Q: The target is an acetyltransferase from Proteus hauseri: MKKKNFTFEHITANDWLFFHDLYISQNVMKYISGVMTEEQIKEAFESRLPIWNIHSTHWLCMVIRNEKKAPMGLIGLKIVESQAEEQGITAEVGFIIEPQYAGQGLATKALMSMLVDERFKLITRFIAVVTAGNLASEQVLKKSGFTFKDITKENYLINNVLYDDHNYELLR

The starting nanobody, numbered sequentially, is: QVQLQESGGGLVQAGGSLRLSCAASGNLLIFKSVGWYRQAPGKEREFVAGINKGGTNYADSVKGRFTISRDNAKNTVYLQMNSLKPEDTAVYYCAADRSSGFVEYWGQGTQVTVSS

Predicted complex (target, then binder):
């Protein structure tokens, strides 16, 4: 594997402007959310600041940075309830790449790097949810080893349009 | 625009019960998961209970005493709190999240005070 040219750093208070700029961008949020208020964005940001470990119930949110320390996106995971009789831990993954860095395989490289990180060795099942029509995110998941599982029909409203959610899974 | 409103908090004696409600304006019924969190003075916000399509999950400190449920027809999530203890005193928040992109919406909270 080629040496990666990015790092992951847990989000801190110093990342507010970058986080805010992503969350107010309609282009970035097209398949993610409708318009959020300033207070909603602030609460989302603050909920990610606490120290994270495998027993945490909040999102682990990491800033993807290049070798010049410029932020390029967000990536992370949240521990979710395991299925009955499941013997491992299940986590849901999420990522947002700033548009100027899109289209160059960054999300795939970042996701694959996160999946093999020793901090997450107890996680045996990863899931992801993608809004139907978000073909770029689906390609990232497929290239990272996720398998399509099912569709939740008309599950999410964005700007007065109901979207199906496509559910993906990776077992290891 | 999504807004969450908690209700049902109040003052209750130890051993008593309360039922919290989280009602959404907008599109809560389409969120993947909804959870309850609480924050006591001077402490970090902590997870209490969550519900998604795959089931429910509880913090160890509340298992067997608290029950989360969802009524999709009313677009409302409930937290039934039984056998309340003084250490359950906190502001209780509901949060709804959409995983793809780290989107979370938080309510403004409701105070629960358990007296001895």
């Amino acid at each position: 594997m080629k040496k990666k040219n990015f790092t992951f750093e847990h989000i801190t208070a110093n990342d507010w402007l970058f986080f805010h700029d992503l969350y107010i961008s309609q282009n970035v949020m097209k398949y993610i959310s409708g318009v959020m208020t300033e207070e909603q964005i602030k609460e989302a940001f603050e909920s990610r600041l606490p120290i994270w470990n495998i027993h945490s119930t909040h999102w682990l949110c990491m800033v993807i940075r290049n070798e010049k320390k410029a932020p390029m996106g967000l990536i992370g995971l949240k521990i979710v309830e395991s299925q009955a009789e499941e013997q491992g831990i299940t986590a849901e993954v999420g990522f947002i790449i700033e548009p100027q860095y899109a289209g160059q395989g960054l999300a795939t490289k970042a996701l694959m790097s996160m999946l093999v990180d020793e901090r997450f060795k107890l996680i045996t099942r990863f899931i992801a949810v993608v809004t139907a029509g978000n073909l770029a995110s689906e390609q990232v998941l497929k290239k990272s080893g996720f398998t399509f599982k099912d569709i939740t029909k008309e599950n999410y409203l964005i700007n007065n349009v109901l979207y199906d959610d496509h559910n993906y899974e990776l077992l290891r | 625009q999504v807004q969450l409103q908690e209700s049902g908090g109040g003052l209750v004696q130890a051993g008593g019960s309360l039922r919290l409600s989280c009602a959404a304006s907008g599109n809560l019924l389409i969120f993947k998961s909804v959870g309850w969190y609480r924050q006591a003075p001077g402490k970090e916000r902590e997870f209490v209970a969550g519900i998604n399509k795959g089931g429910t999950n509880y913090a160890d400190s509340v298992k067997g005493r608290f029950t989360i449920s969802r009524d999709n027809a009313k677009n409302t999530v409930y937290l039934q709190m039984n056998s309340l203890k003084p250490e359950d005193t906190a502001v209780y928040y509901c949060a709804a999240d959409r995983s793809s992109g780290f989107v979370e919406y938080w309510g403004q909270g409701t105070q629960v005070t358990v007296s001895s």

A: All structures and binding effects here come from computation, not measurement.

Q: The first mutant combines I30T in CDR1 with R98N and F102L in CDR3. The parent has no reliable pose, so their original contacts are unknown. Is the mutant predicted to bind less well?

A: Yes, weaker binding is predicted. The mutant also lacks a reliable pose, so contacts cannot explain why.

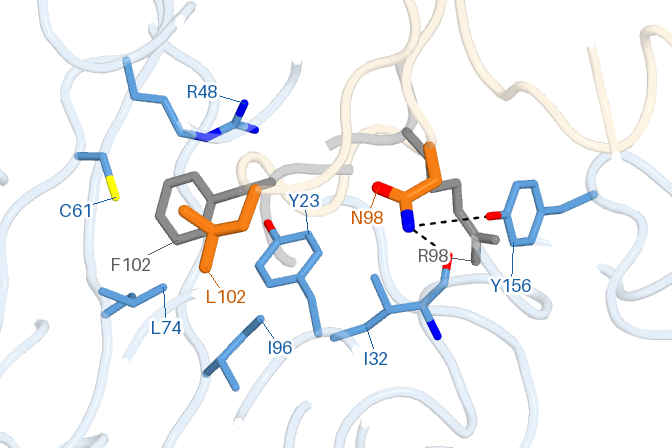
F102L and R98N near target Tyr23, Arg48 and Tyr156, with old side chains gray, new ones orange and target residues blue. The close-ups each come from a single predicted structure, whose polar contacts are dashed; the text follows the consensus of the predictions, so the two can differ.

Q: What does S99P, at another CDR3 position without defined contacts, do to the complex's strength?

A: Nothing notable is predicted. Placement remains uncertain, and Ser99 stays.

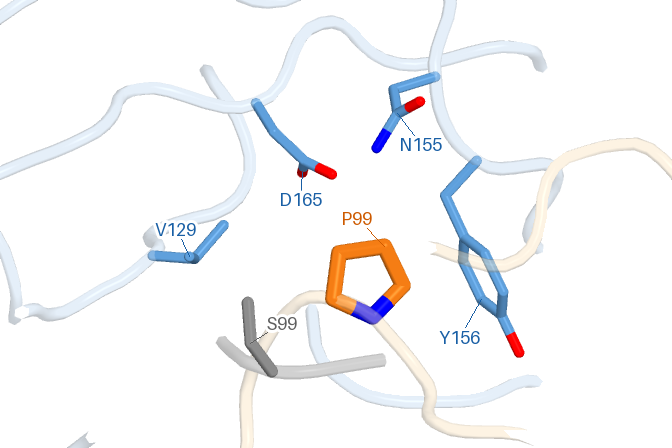
S99P near target Val129 and Asn155, with the old binder overlaid on the new pose.

Q: CDR3's Glu104 has no known partner either. How does E104D change binding?

A: It boosts predicted binding, making this the parent. A credible pose appears, with Asp104 salt-bridged to Arg48 on a target helix. The shorter side chain may position the same charge better.

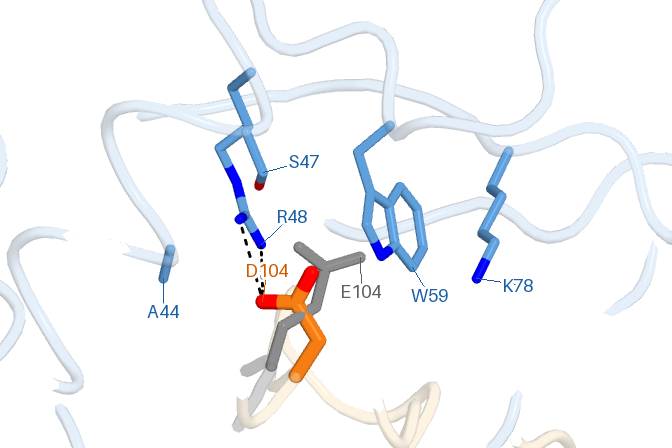
E104D near target Arg48 and Trp59.

Q: Next come K32R, N52S and S99P together. CDR1's Lys32 grazes target Glu92 and Ile127, CDR2's Asn52 has no lasting contact, and Ser99 rests on target Val129. What happens to binding?

A: It is predicted to go up, and all three are kept. Arg32 forms a salt bridge with target Glu92, Ser52 hydrogen-bonds to target Glu81, and Pro99 only brushes its neighbors. Framework Tyr37 and Tyr93 engage target Thr57 and Glu43, respectively. The new polar pairings may help, but no substitution can be credited alone.

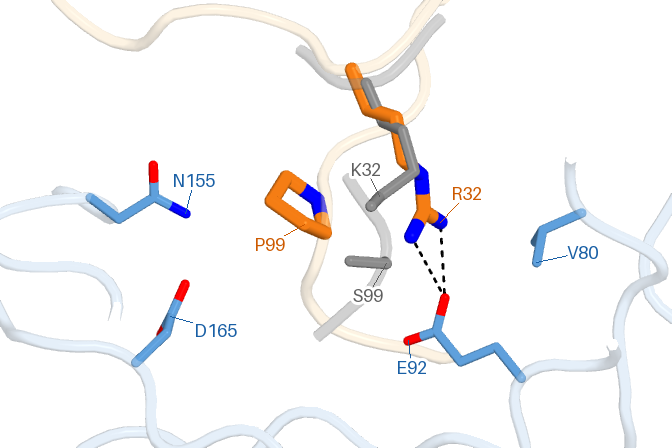
S99P and K32R near target Glu92 and Asp165, with the old binder overlaid on the new pose.

Q: Pro99 lightly touches target Glu92, Val129, Asn155 and Asp165. Is P99L expected to bind less well than the parent?

A: Yes, weaker binding is expected. Leucine packs against target Glu92, but framework Tyr37 and Trp106 lose hydrogen bonds to target Thr57 and Ser47. Proline's ring may hold CDR3 in a useful shape.

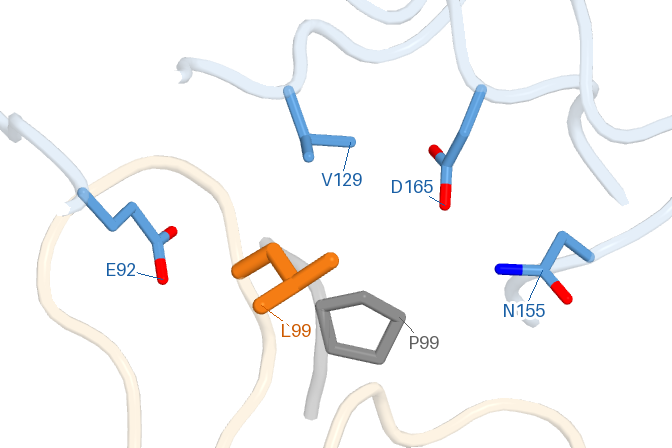
P99L near target Glu92 and Val129.

Q: CDR1's Leu29 lies against target Tyr156. What does L29I do to the complex?

A: It weakens it, by prediction. Isoleucine finds no lasting contact, and binder Tyr37 loses its bond to target Thr57. Branching nearer the backbone may keep it from reaching the tyrosine.

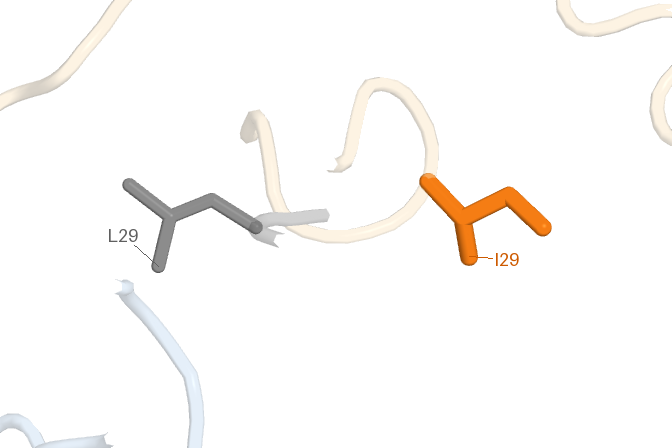
L29I, with the old binder overlaid on the new pose and no target residue close enough to draw.

Q: Binder Gly54 in CDR2 skims target Glu81, Pro99 has its light contacts, and Asp104 pairs with target Arg48. How do G54Q, P99F and D104F together change binding?

A: They severely erode predicted binding, leaving no reliable pose. Phenylalanine cannot make the salt bridge, a plausible cause, though the other substitutions may contribute.

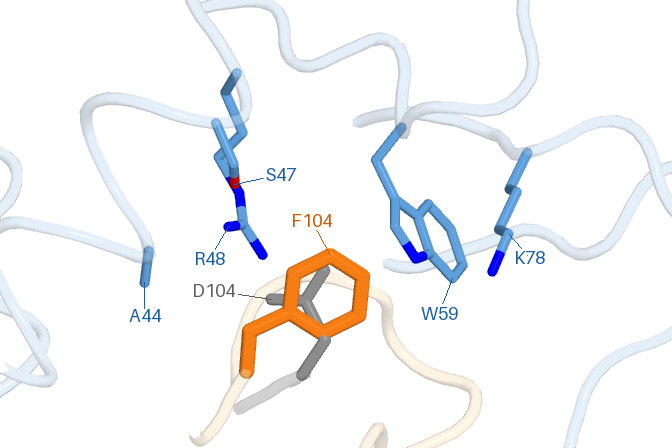
D104F near target Arg48 and Trp59.

Q: CDR3's Gly101 bonds through its backbone to target Glu92. What happens to binding with G101N?

A: It is expected to rise, and Asn101 is kept. The bond persists, and the side-chain amide adds another to target Phe95's backbone, probably anchoring the loop to that strand. Binder Pro99 settles on target Val129 and Ser100's backbone bonds to target Glu92, although binder Tyr105 leaves target Met36.

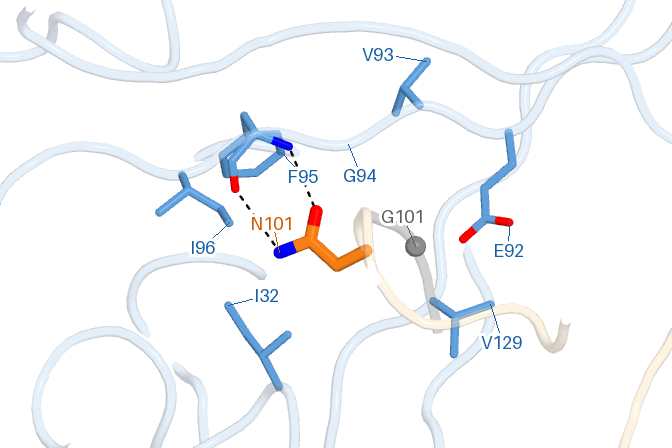
G101N near target Glu92 and Phe95.

Q: With Pro99 now against target Val129, is weaker binding predicted for P99N?

A: Yes, that is the prediction. Asparagine keeps that packing, so the contacts do not explain the drop. As with leucine, lost rigidity is a possibility.

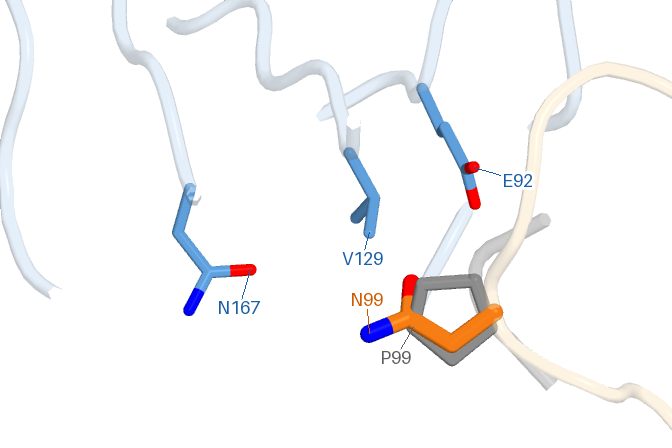
P99N near target Glu92, Val129 and Asn167.

Q: What does D104V do to the complex, replacing the partner of target Arg48?

A: It greatly weakens it in the model, and no dependable pose remains. This isolated substitution suggests that the position needs a negative charge, best presented by aspartate.

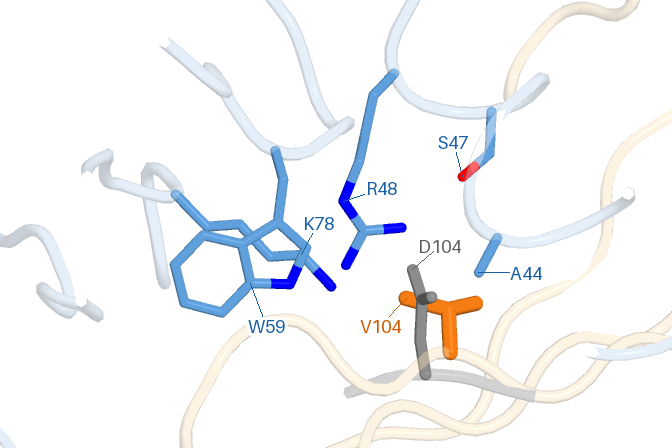
D104V near target Arg48 and Lys78.

Q: Binder Phe102 packs against target Trp59, Cys61, Leu74, Ile75, Gly76, Gly94, Phe95 and Ile96, while its backbone bonds to target Tyr23 and Arg48. How does F102H change binding?

A: It sharply erodes computed binding, and the pose becomes uncertain. This largely nonpolar pocket among the target's strands probably suits histidine's smaller, polar ring poorly.

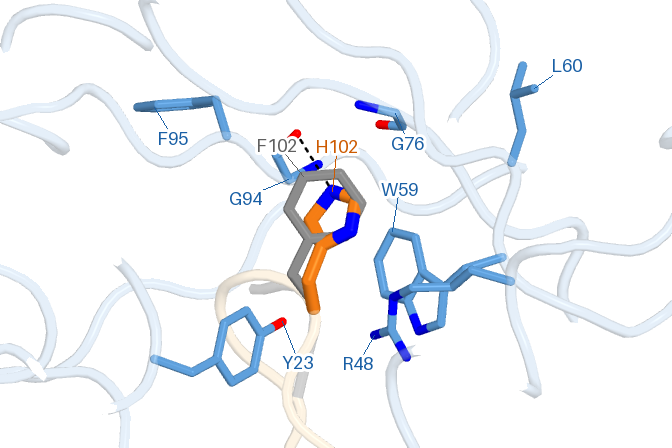
F102H near target Trp59, Gly76 and Phe95.

Q: Binder Asn101 bonds to target Glu92 and Phe95. What happens to binding with N101S?

A: It is predicted to go down. Serine loses both bonds and merely grazes target Ile32, Val93, Gly94 and Val129, presumably being too short to bridge to the strand's backbone. Framework Gln108 also leaves target Glu39.

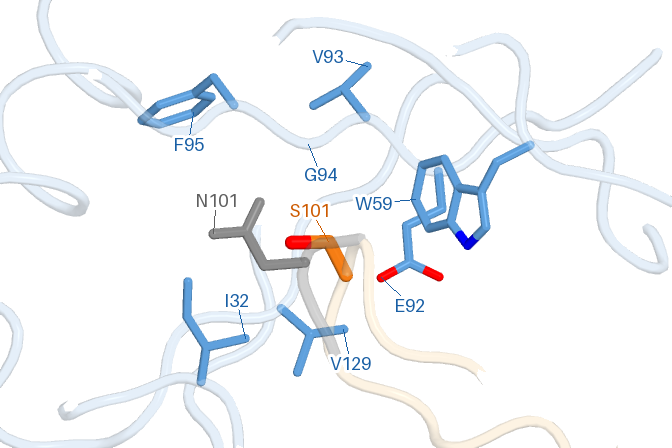
N101S near target Glu92 and Phe95.

Q: Binder Gly54 skims target Glu81, and Val103 packs against the target loop's Ile32 and Ser33. Is G54V with V103A expected to bind less well?

A: No, better binding is predicted, and both carry forward. Val54 packs against target Glu81, while Ala103 retains only target Ile32, which binder Arg98 and Asn101 now also engage. Binder Phe102 loses its bond to target Tyr23. Valine may fill a gap and alanine may ease crowding, but their effects cannot be separated.

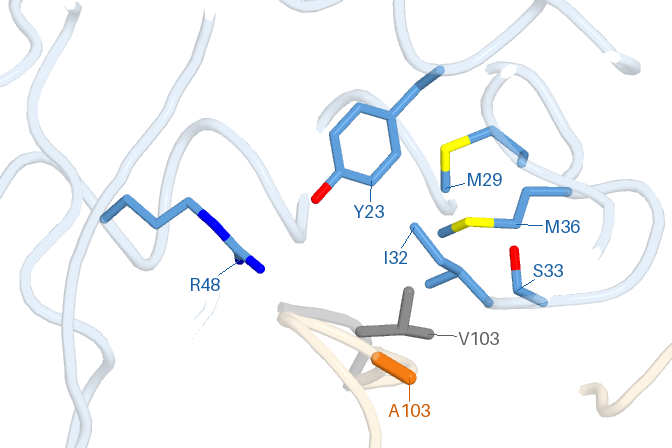
V103A near target Ile32 and Ser33.

Q: CDR3's Asp97 packs and forms a salt bridge with target Lys78. What does D97G do to the complex?

A: It is predicted to weaken it greatly, with no reliable pose left. Glycine removes the charge and may also loosen the loop's base.

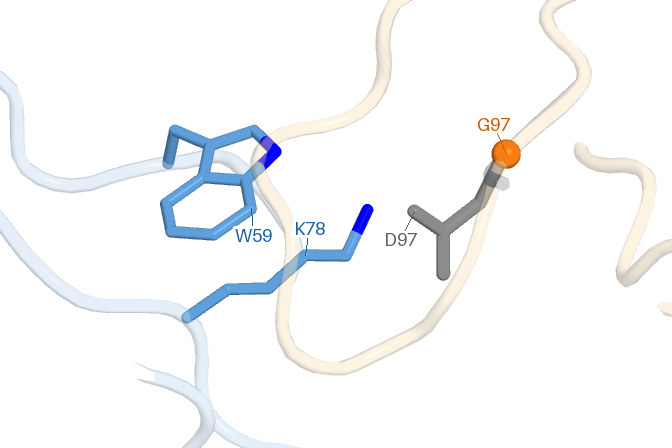
D97G near target Trp59 and Lys78, with the mutant overlaid on the parent's pose.

Q: Binder Ser100 bonds to target Glu92 through its backbone. How does S100G change binding?

A: It boosts expected binding, and is kept. That bond survives. Binder Asn101 gains packing on target Gly94 but loses its bond to target Glu92, and Phe102 loses its bond to target Arg48. Glycine may let the turn settle better, though the contacts alone do not explain the gain.

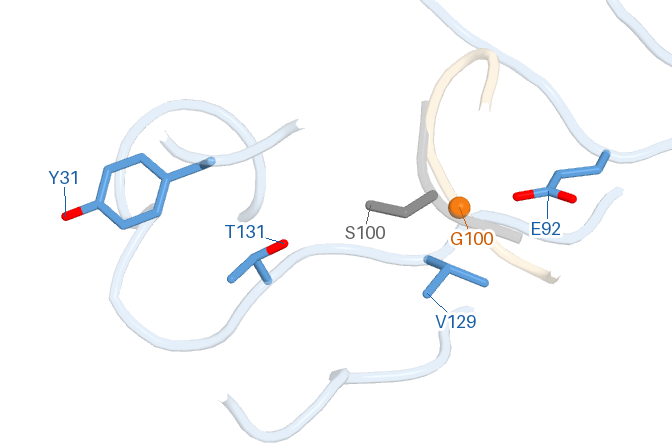
S100G near target Glu92 and Val129.

Q: Binder Phe102 still fills its pocket, from target Trp59 to Ile96. What happens to binding with F102M?

A: It is expected to fall. Methionine keeps much of the packing but misses target Phe95 and Ile96, and binder Asn101 leaves target Gly94. Backbone bonds return, from Met102 to target Arg48 and Asn101 to target Glu92, but apparently cannot compensate for the broad aromatic ring.

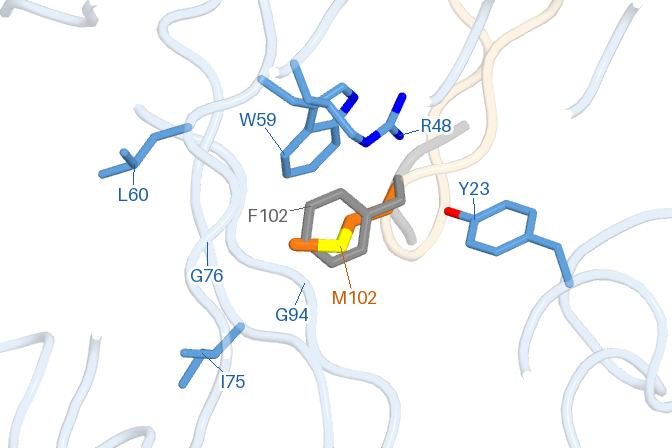
F102M near target Trp59, Gly76 and Gly94.

Q: Which design is best overall?

A: The one carrying K32R, N52S, G54V, S99P, S100G, G101N, V103A and E104D. It has a confidently modelled interface and far better predicted binding than the start: QVQLQESGGGLVQAGGSLRLSCAASGNLLIFRSVGWYRQAPGKEREFVAGISKVGTNYADSVKGRFTISRDNAKNTVYLQMNSLKPEDTAVYYCAADRPGNFADYWGQGTQVTVSS

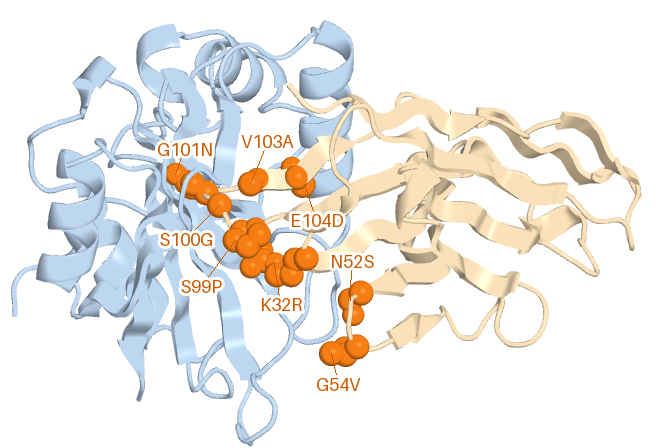
The final complex, with the target pale blue, the binder pale orange and substituted side chains as orange spheres.

Q: What does this target want from a binder?

A: The predictions favor a CDR3 with phenylalanine at 102 in the nonpolar pocket, and aspartates at 97 and 104 facing target Lys78 and Arg48. They favor proline at 99, glycine at 100, and asparagine at 101 to reach target Phe95's backbone.

Binder Arg32, Ser52, Val54 and Ala103 are favored only as parts of combinations. Further modelled support, never tested in isolation, comes from binder Arg98 and Tyr105 at target Tyr156, and from framework Tyr37, Arg45 and Trp106 at target Thr57, Glu43 and Ser47.

The predictions disfavor removing either aspartate's charge, a polar or flexible replacement at 102, serine at 101, leucine or asparagine at 99, and isoleucine at 29.